The target is a bacterial cold shock protein, a member of a family of small β-barrels that bind single-stranded nucleic acids. The site is a patch of aromatic side chains on its β-strands, bordered by charged residues.

The target's sequence: MAVFLHSGCRTSGQNLREERKREAMPEGKVKWFNEQKGFGFIEKDEGGDVFVHYSAIQSSGFKTLYEGQRVSFEVQTGQKGPAAVNVKPI

The starting design, a 69-residue helical minibinder: SELARRAIRRIAREAARRGLSYREFSRRPSPRYMREYAEILSSDDFEDFIILFLQLLEAMRERERRAAQ

Predicted starting complex, target first:
């Protein structure tokens, strides 16, 4: 945990936010993801699985995940049940 | 969706017939079922299928927890 804040230094768009959210954010590993349909699920480190839609992926470019990718996320309960939101590669 | 519910019931019957544990079922059958149903179902039906499939996994996991008492 040695992320520095530097005056005048370019930071990634995630450094400060990830540090502020780190203690509250679950982590896991992508178990499966279908790029064409845009859905998949993540195996949570705490146990169990959670649904993920591609629109929840926080990526500057290509919104996809690959099997085995480590991610951080939040769980939001909607009318269809729990789903991962704010999904970020780590 | 009725198609998603029918698909999940069929999968659950097969898992029960084969005597699959949660770990066996979640590891081996999941990628095959996902590919198979991704080609057959509309995007809306496939979303419902994924959600119901995760509910099935949780139910199997919970049942095994209780049985281990």
């Amino acid at each position: 945990m040695a992320v520095f804040l530097h005056s005048g230094c370019r930071t990634s768009g995630q450094n400060l936010r990830e540090e502020r959210k780190r203690e509250a954010m679950p982590e896991g590993k992508v178990k499966w993801f279908n790029e064409q349909k845009g859905f998949g699920f993540i195996e949570k480190d705490e146990g169990g699985d959670v649904f993920v839609h591609y629109s929840a992926i926080q990526s500057s470019g290509f919104k996809t995940l690959y099997e085995g990718q480590r991610v951080s996320f939040e769980v939001q309960t909607g009318q269809k049940g729990p789903a991962a939101v704010n999904v970020k590669p780590i | 969706s009725e198609l998603a519910r029918r698909a999940i019931r069929r999968i659950a019957r097969e898992a029960a017939r084969r005597g699959l544990s949660y770990r066996e079922f979640s590891r081996r059958p999941s990628p095959r079922y996902m590919r198979e149903y991704a080609e057959i179902l509309s995007s809306d039906d496939f979303e419902d299928f994924i959600i119901l499939f995760l509910q099935l996994l949780e139910a199997m996991r919970e049942r095994e927890r209780r049985a281990a008492q």

Nothing here has been measured in a lab: all structures and effects on binding are computed.

At the start, the binder's third helix lays Phe46, Ile50 and Leu54 across the target's Trp32, Phe39, Phe41 and Phe51, and its second helix adds Tyr22 and Met34. Each mutant is built from, and compared with, the best binder so far, called the baseline.

True or false: Ser26→Tyr boosts the binder's affinity? False; predicted affinity falls steeply. Ser26, on the second helix, only grazes the target's Lys31, and the mutant cannot be placed reliably on the target. There may be too little room for a large ring.

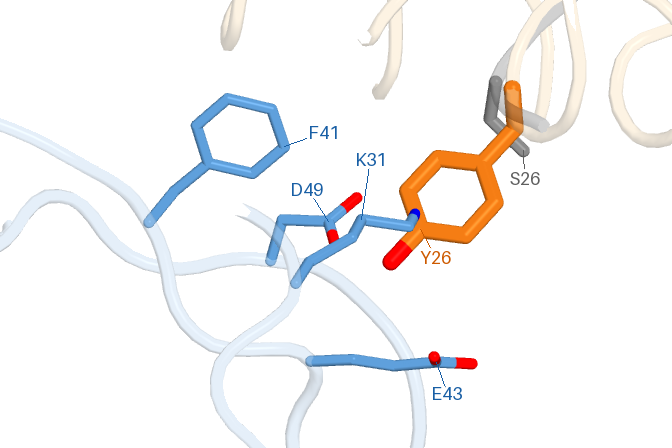
Ser26→Tyr laid onto the earlier pose, with the old side chain gray, the new one orange, and target Lys31, Phe41, Glu43 and Asp49 blue. Only one of the repeated predictions is pictured each time, with dashes for its possible hydrogen bonds; the text follows the consensus of the predictions, so the two can differ.

Tyr22→Phe + Met34→Arg + Glu47→Lys makes a better binder: agree or disagree? Disagree; it is predicted to bind far worse, with no dependable pose. Phenylalanine lacks the hydroxyl of Tyr22, a hydrogen-bonding partner of target Asp49. Arginine brings charge to where Met34 covers target Trp32 and Phe41, and lysine reverses the charge that pairs Glu47, on the third helix, with target Lys80. Any of these could hurt.

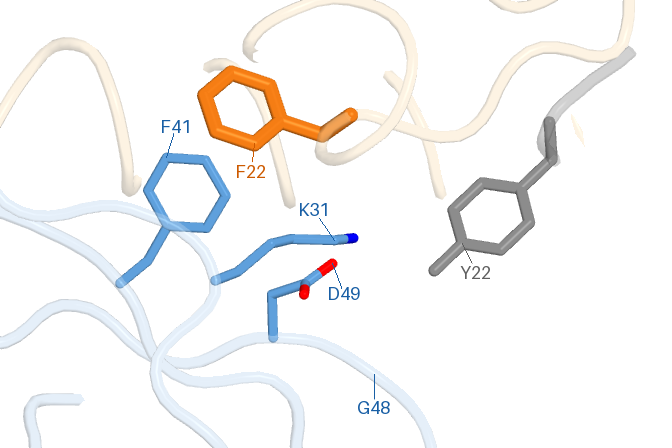
Tyr22→Phe laid onto the earlier pose, near target Lys31, Phe41 and Asp49.

Does Phe46→Tyr favor binding or disfavor it? It disfavors it in the prediction, and the pose becomes uncertain. Phe46 rests against the target's Trp32, Lys37 and Phe39. Tyrosine adds only a hydroxyl, which suggests that extra polarity or length suits this spot poorly.

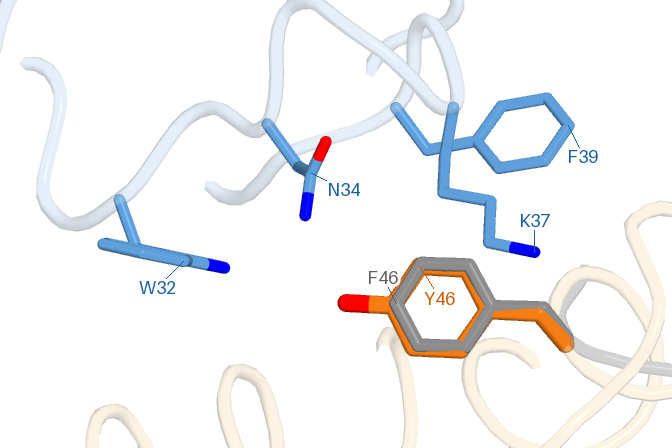
Phe46→Tyr beside target Trp32, Asn34, Lys37 and Phe39.

Following Arg35→Glu + Ala38→Pro + Ile50→Leu, how does the binder compare with the baseline? Its computed binding is worse, and no clear pose emerges. Ala38 makes a backbone hydrogen bond to target Lys37, and proline could distort that stretch of the second helix. Its effect cannot be separated from reversing the charge of Arg35 near target Trp32, or reshaping Ile50 over target Trp32 and Phe51.

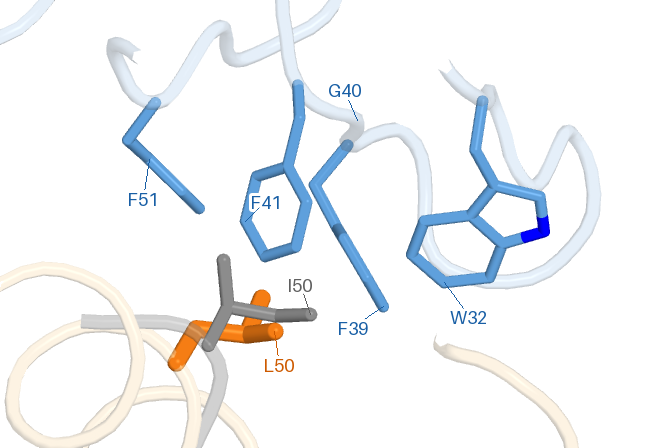
Ile50→Leu among target Trp32, Phe39, Phe41 and Phe51.

With Ile50→Ala + Leu54→Asn, does the binder become less sticky? Yes, it is predicted to be much less sticky. Both original residues touch target Phe51, with Ile50 also reaching target Trp32 and Leu54 target Phe41. The mutant has no trustworthy pose, but shrinking one side chain and making the other polar probably strips away hydrophobic packing.

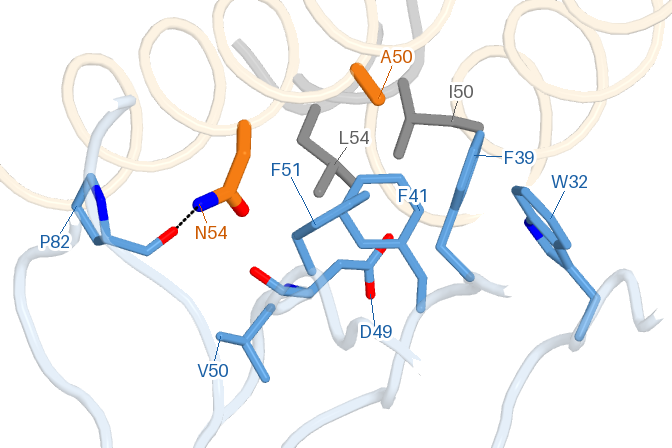
Ile50→Ala + Leu54→Asn facing target Trp32, Phe41, Asp49 and Phe51.

Does Leu3→Ala + Leu20→Ile + Glu47→Met make a weaker binder? Yes, modelled binding is weaker, and the placement is doubtful. Leu3 in the first helix and Leu20 in a loop make no lasting target contact, whereas Glu47 lies on the target's Phe39 and Phe51 and pairs with its Lys80. Methionine cannot keep that salt bridge, though the other substitutions might also disturb the binder's fold.

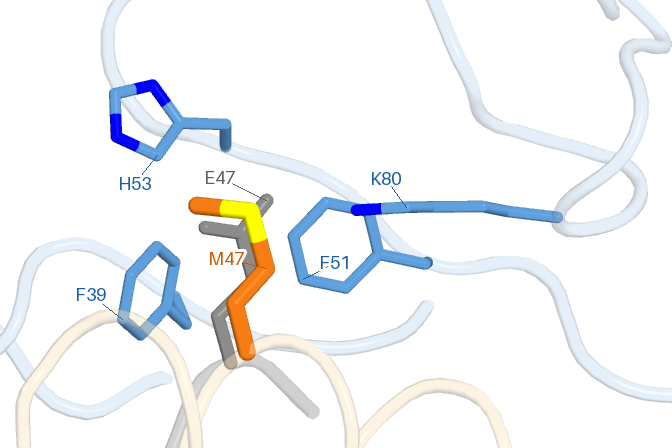
Glu47→Met near target Phe39, Phe51, His53 and Lys80.

Is it true that Pro29→Leu + Leu54→Ile + Glu64→Asp raises affinity? True; predicted affinity goes up, and this mutant becomes the baseline. Binder positions 29 and 64 have no regular contact with the target before or after. Ile54 keeps leucine's contacts with the target's Phe41, Asp49 and Phe51, though not its Val50. Nearby, binder Ile50 gains target Phe39 and binder Ile51 gains target Phe51. Isoleucine may seat the helix better, but it is not tested alone.

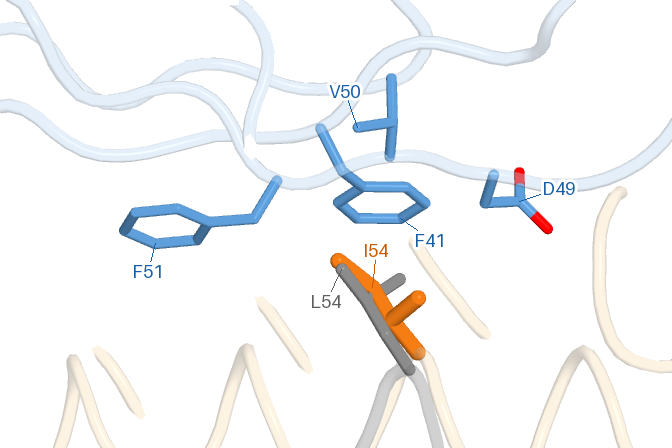
Leu54→Ile against target Phe41, Asp49, Val50 and Phe51.

Would you agree that Arg35→Tyr + Ile51→Val + Ile54→Ala beats the baseline? The prediction disagrees: it binds worse. Unlike the arginine, Tyr35 lies against the target's Trp32, Lys37 and Phe39 and hydrogen-bonds to its Asn34. But Val51 loses target Phe51, Ala54 falls out of contact, and the pose shifts, taking binder Phe46 off target Trp32 and Lys37. The new contacts apparently cannot repay the third helix's losses.

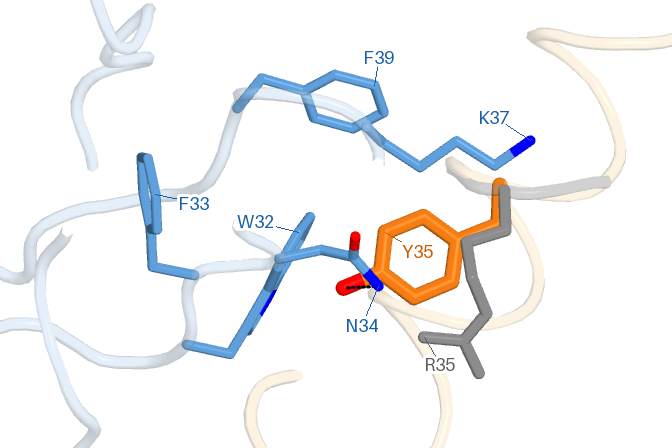
Arg35→Tyr near target Trp32, Asn34, Lys37 and Phe39, with the old binder laid onto the new pose.

Does Pro31→Val + Glu47→Phe + Leu57→Asn help binding or hinder it? It greatly hinders predicted binding, leaving no credible pose. Pro31 has no consistent target contact to lose. Likelier causes lie on the third helix, where Phe47 cannot form the salt bridge to target Lys80, and polar Asn57 replaces a leucine that leans on target Phe41 and Asp49.

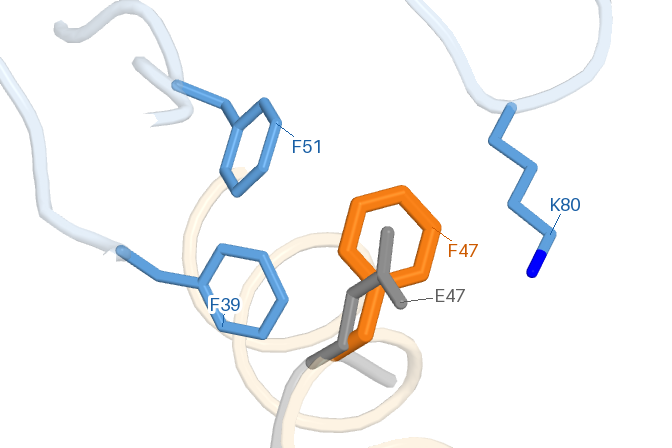
Glu47→Phe beside target Phe39, Phe51 and Lys80.

After Ile50→Met + Ile54→Val, how does the binder measure up? It is expected to bind worse than the baseline. Met50 keeps the target's Trp32 and Phe39 but trades its Phe51 for Gly40 and Phe41. Val54, a carbon smaller than isoleucine, now only brushes target Phe41, Asp49 and Phe51. Either change could loosen the fit.

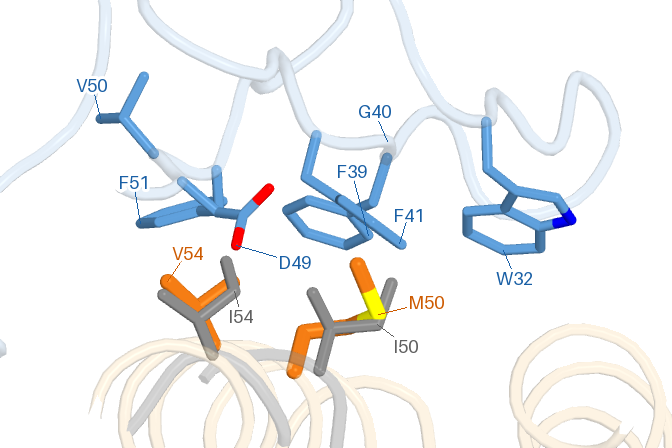
Ile50→Met + Ile54→Val over target Trp32, Phe39, Phe41, Asp49 and Phe51.

Does Ile51→Glu + Ile54→Met leave the binder less sticky? Yes, far less in the calculation, which yields no firm pose. Glutamate might seem a good partner for target Lys80, but Ile51 also covers target Phe51, where burying a charge could be costly. Flexible methionine may also fit target Phe41 and Phe51 less well than Ile54 does.

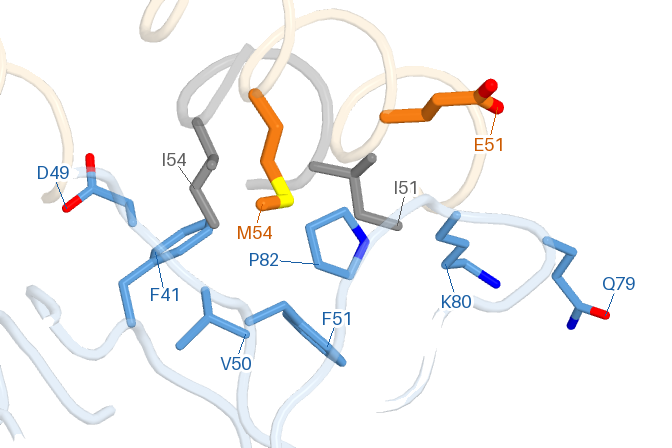
Ile51→Glu + Ile54→Met near target Phe41, Asp49, Phe51 and Lys80.

Does Pro31→Leu + Ile50→Val weaken the binder? No, predicted binding is stronger, and both substitutions join the baseline. On the second helix, Leu31 reaches target Trp32 where proline does not, while the smaller Val50 still touches target Trp32, Phe39 and Phe51. Elsewhere, binder Ser43 gains a hydrogen bond to target Lys37, Ser26 loses one to target Lys31, and Glu47 loses its salt bridge. Added cover on the tryptophan may help, as may an easier fit for valine.

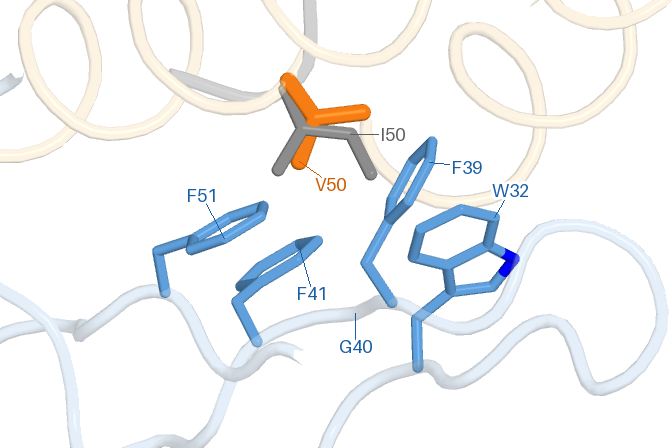
Ile50→Val among target Trp32, Phe39, Phe41 and Phe51.

True or false: Leu31→Val + Glu58→Leu increases affinity? False; computed affinity drops sharply. Val31 still meets target Trp32, and binder position 58 only skims the target around Gly48 either way, so local contacts explain little. The cost may be indirect, since binder Val50 loses target Trp32 and binder Glu47 loses target Phe51.

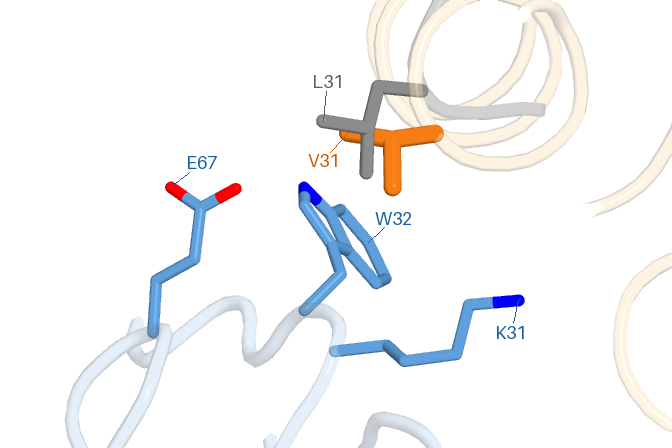
Leu31→Val near target Lys31, Trp32 and Glu67.

Phe46→Met improves on the baseline: agree or disagree? Agree; it is predicted to bind better and is carried forward. Methionine touches the same target residues as the ring, Trp32, Lys37 and Phe39, and its flexible, nonpolar chain may mold to them more closely. Binder Leu31 also gains target Lys31. The salt bridge to target Lys80 passes from binder Asp48 to Glu47, and the hydrogen bond to target Lys37 from binder Ser43 to the Leu41 backbone.

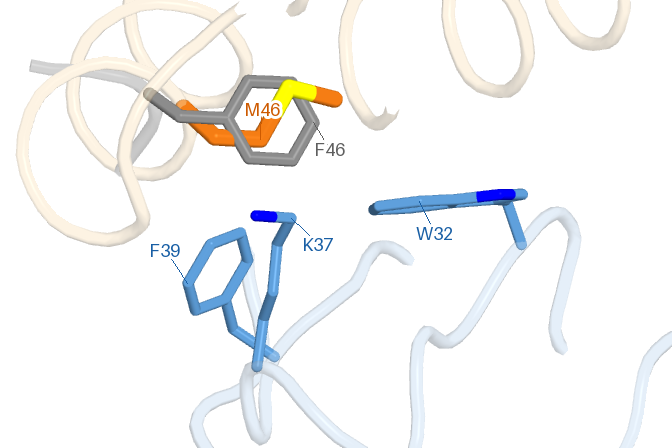
Phe46→Met against target Trp32, Lys37 and Phe39.

Is Glu39→Gly favorable or unfavorable for binding? Neither, it seems: predicted binding is about the same, and the baseline keeps its glutamate. Neither residue at this second-helix position engages the target.

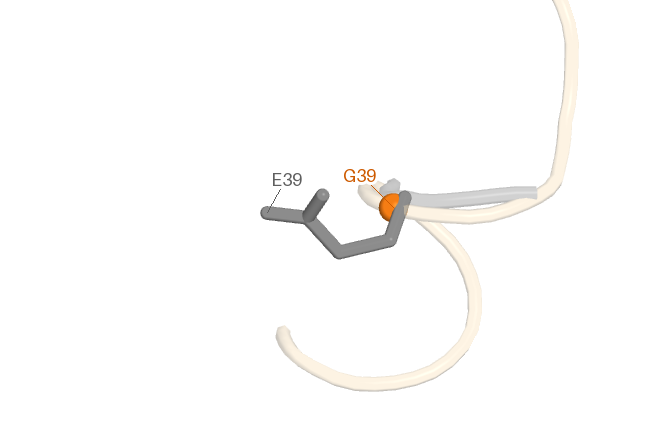
Glu39→Gly, with no target residue close enough to draw.

Following Ser30→Ile, where does the binder stand? Its modelled binding is worse than the baseline's. Ser30, on the second helix, hardly reaches target Lys31, while isoleucine presses on both that lysine and target Phe41. Binder Ser26 and Leu31 lose their contacts with the lysine, so the added bulk may displace useful neighbors.

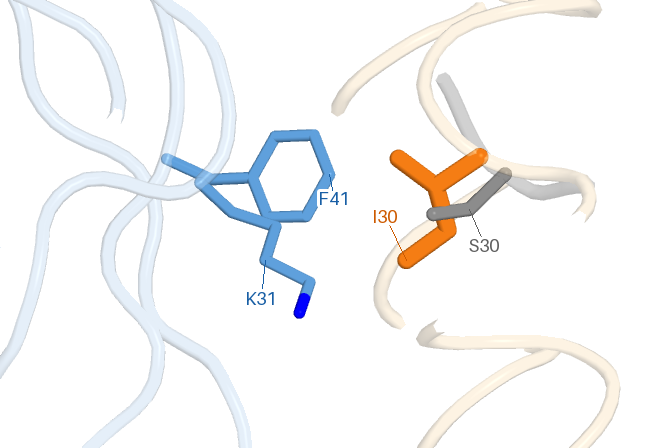
Ser30→Ile beside target Lys31 and Phe41.

With Val50→Phe, is the binder less sticky? Yes, much less, according to the prediction. The ring keeps valine's partners and adds target Gly40 and Phe41, but binder Met46 loses target Trp32 and Lys37, and binder Ile51 loses target Phe51. It probably acts as a wedge beneath the helix.

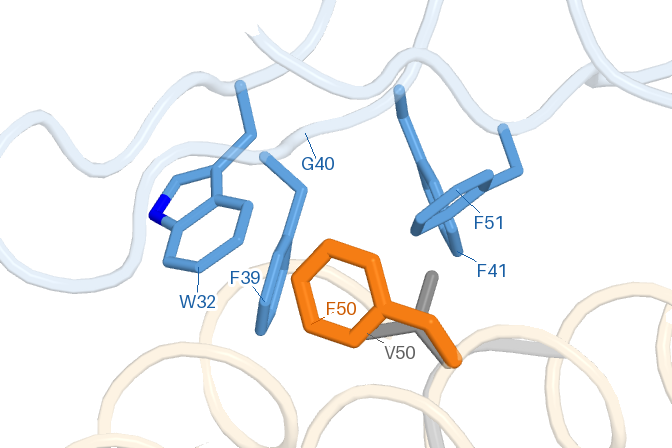
Val50→Phe among target Trp32, Phe39, Phe41 and Phe51, with the old binder laid onto the new pose.

The best design overall carries Pro29→Leu + Pro31→Leu + Phe46→Met + Ile50→Val + Leu54→Ile + Glu64→Asp. It is predicted to bind far better than the start, with a confidently modelled interface.

Its sequence: SELARRAIRRIAREAARRGLSYREFSRRLSLRYMREYAEILSSDDMEDFVILFIQLLEAMRERDRRAAQ

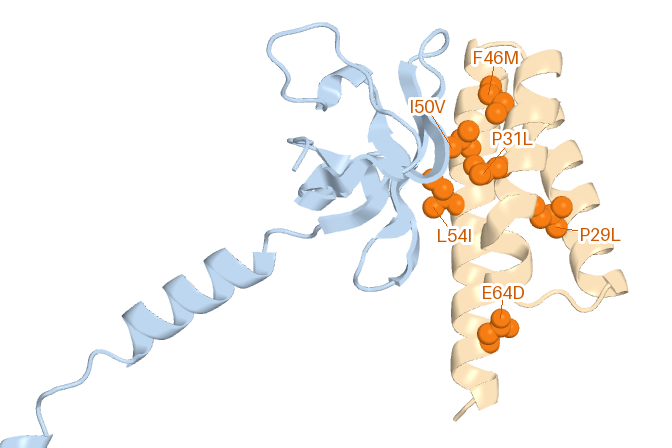
The final complex, with the target pale blue, the binder pale orange and the side chains that differ from the start as orange spheres.

For this target, the predictions favor medium-sized nonpolar side chains spread across the aromatic patch. The binder's third helix carries most of the interface, with methionine preferred at 46, a compact valine at 50, isoleucines at 51 and 54, and leucine at 57. Leu31 and Met34 cover target Trp32 from the second helix. Around the edge, binder Tyr22 hydrogen-bonds to target Asp49, Glu47 pairs with target Lys80, and Ser26 and Leu41 make backbone hydrogen bonds to target Lys31 and Lys37, respectively. Of the retained substitutions, only Phe46→Met is tested alone.

The predictions argue against added bulk at binder positions 26 and 30, tyrosine at 46 and phenylalanine at 50. Less directly, the combined mutants warn against shrinking position 54, putting polar residues at 51, 54 or 57, and replacing Glu47. A side chain that touches more of the target can still lower predicted affinity when its neighbors lose their hold.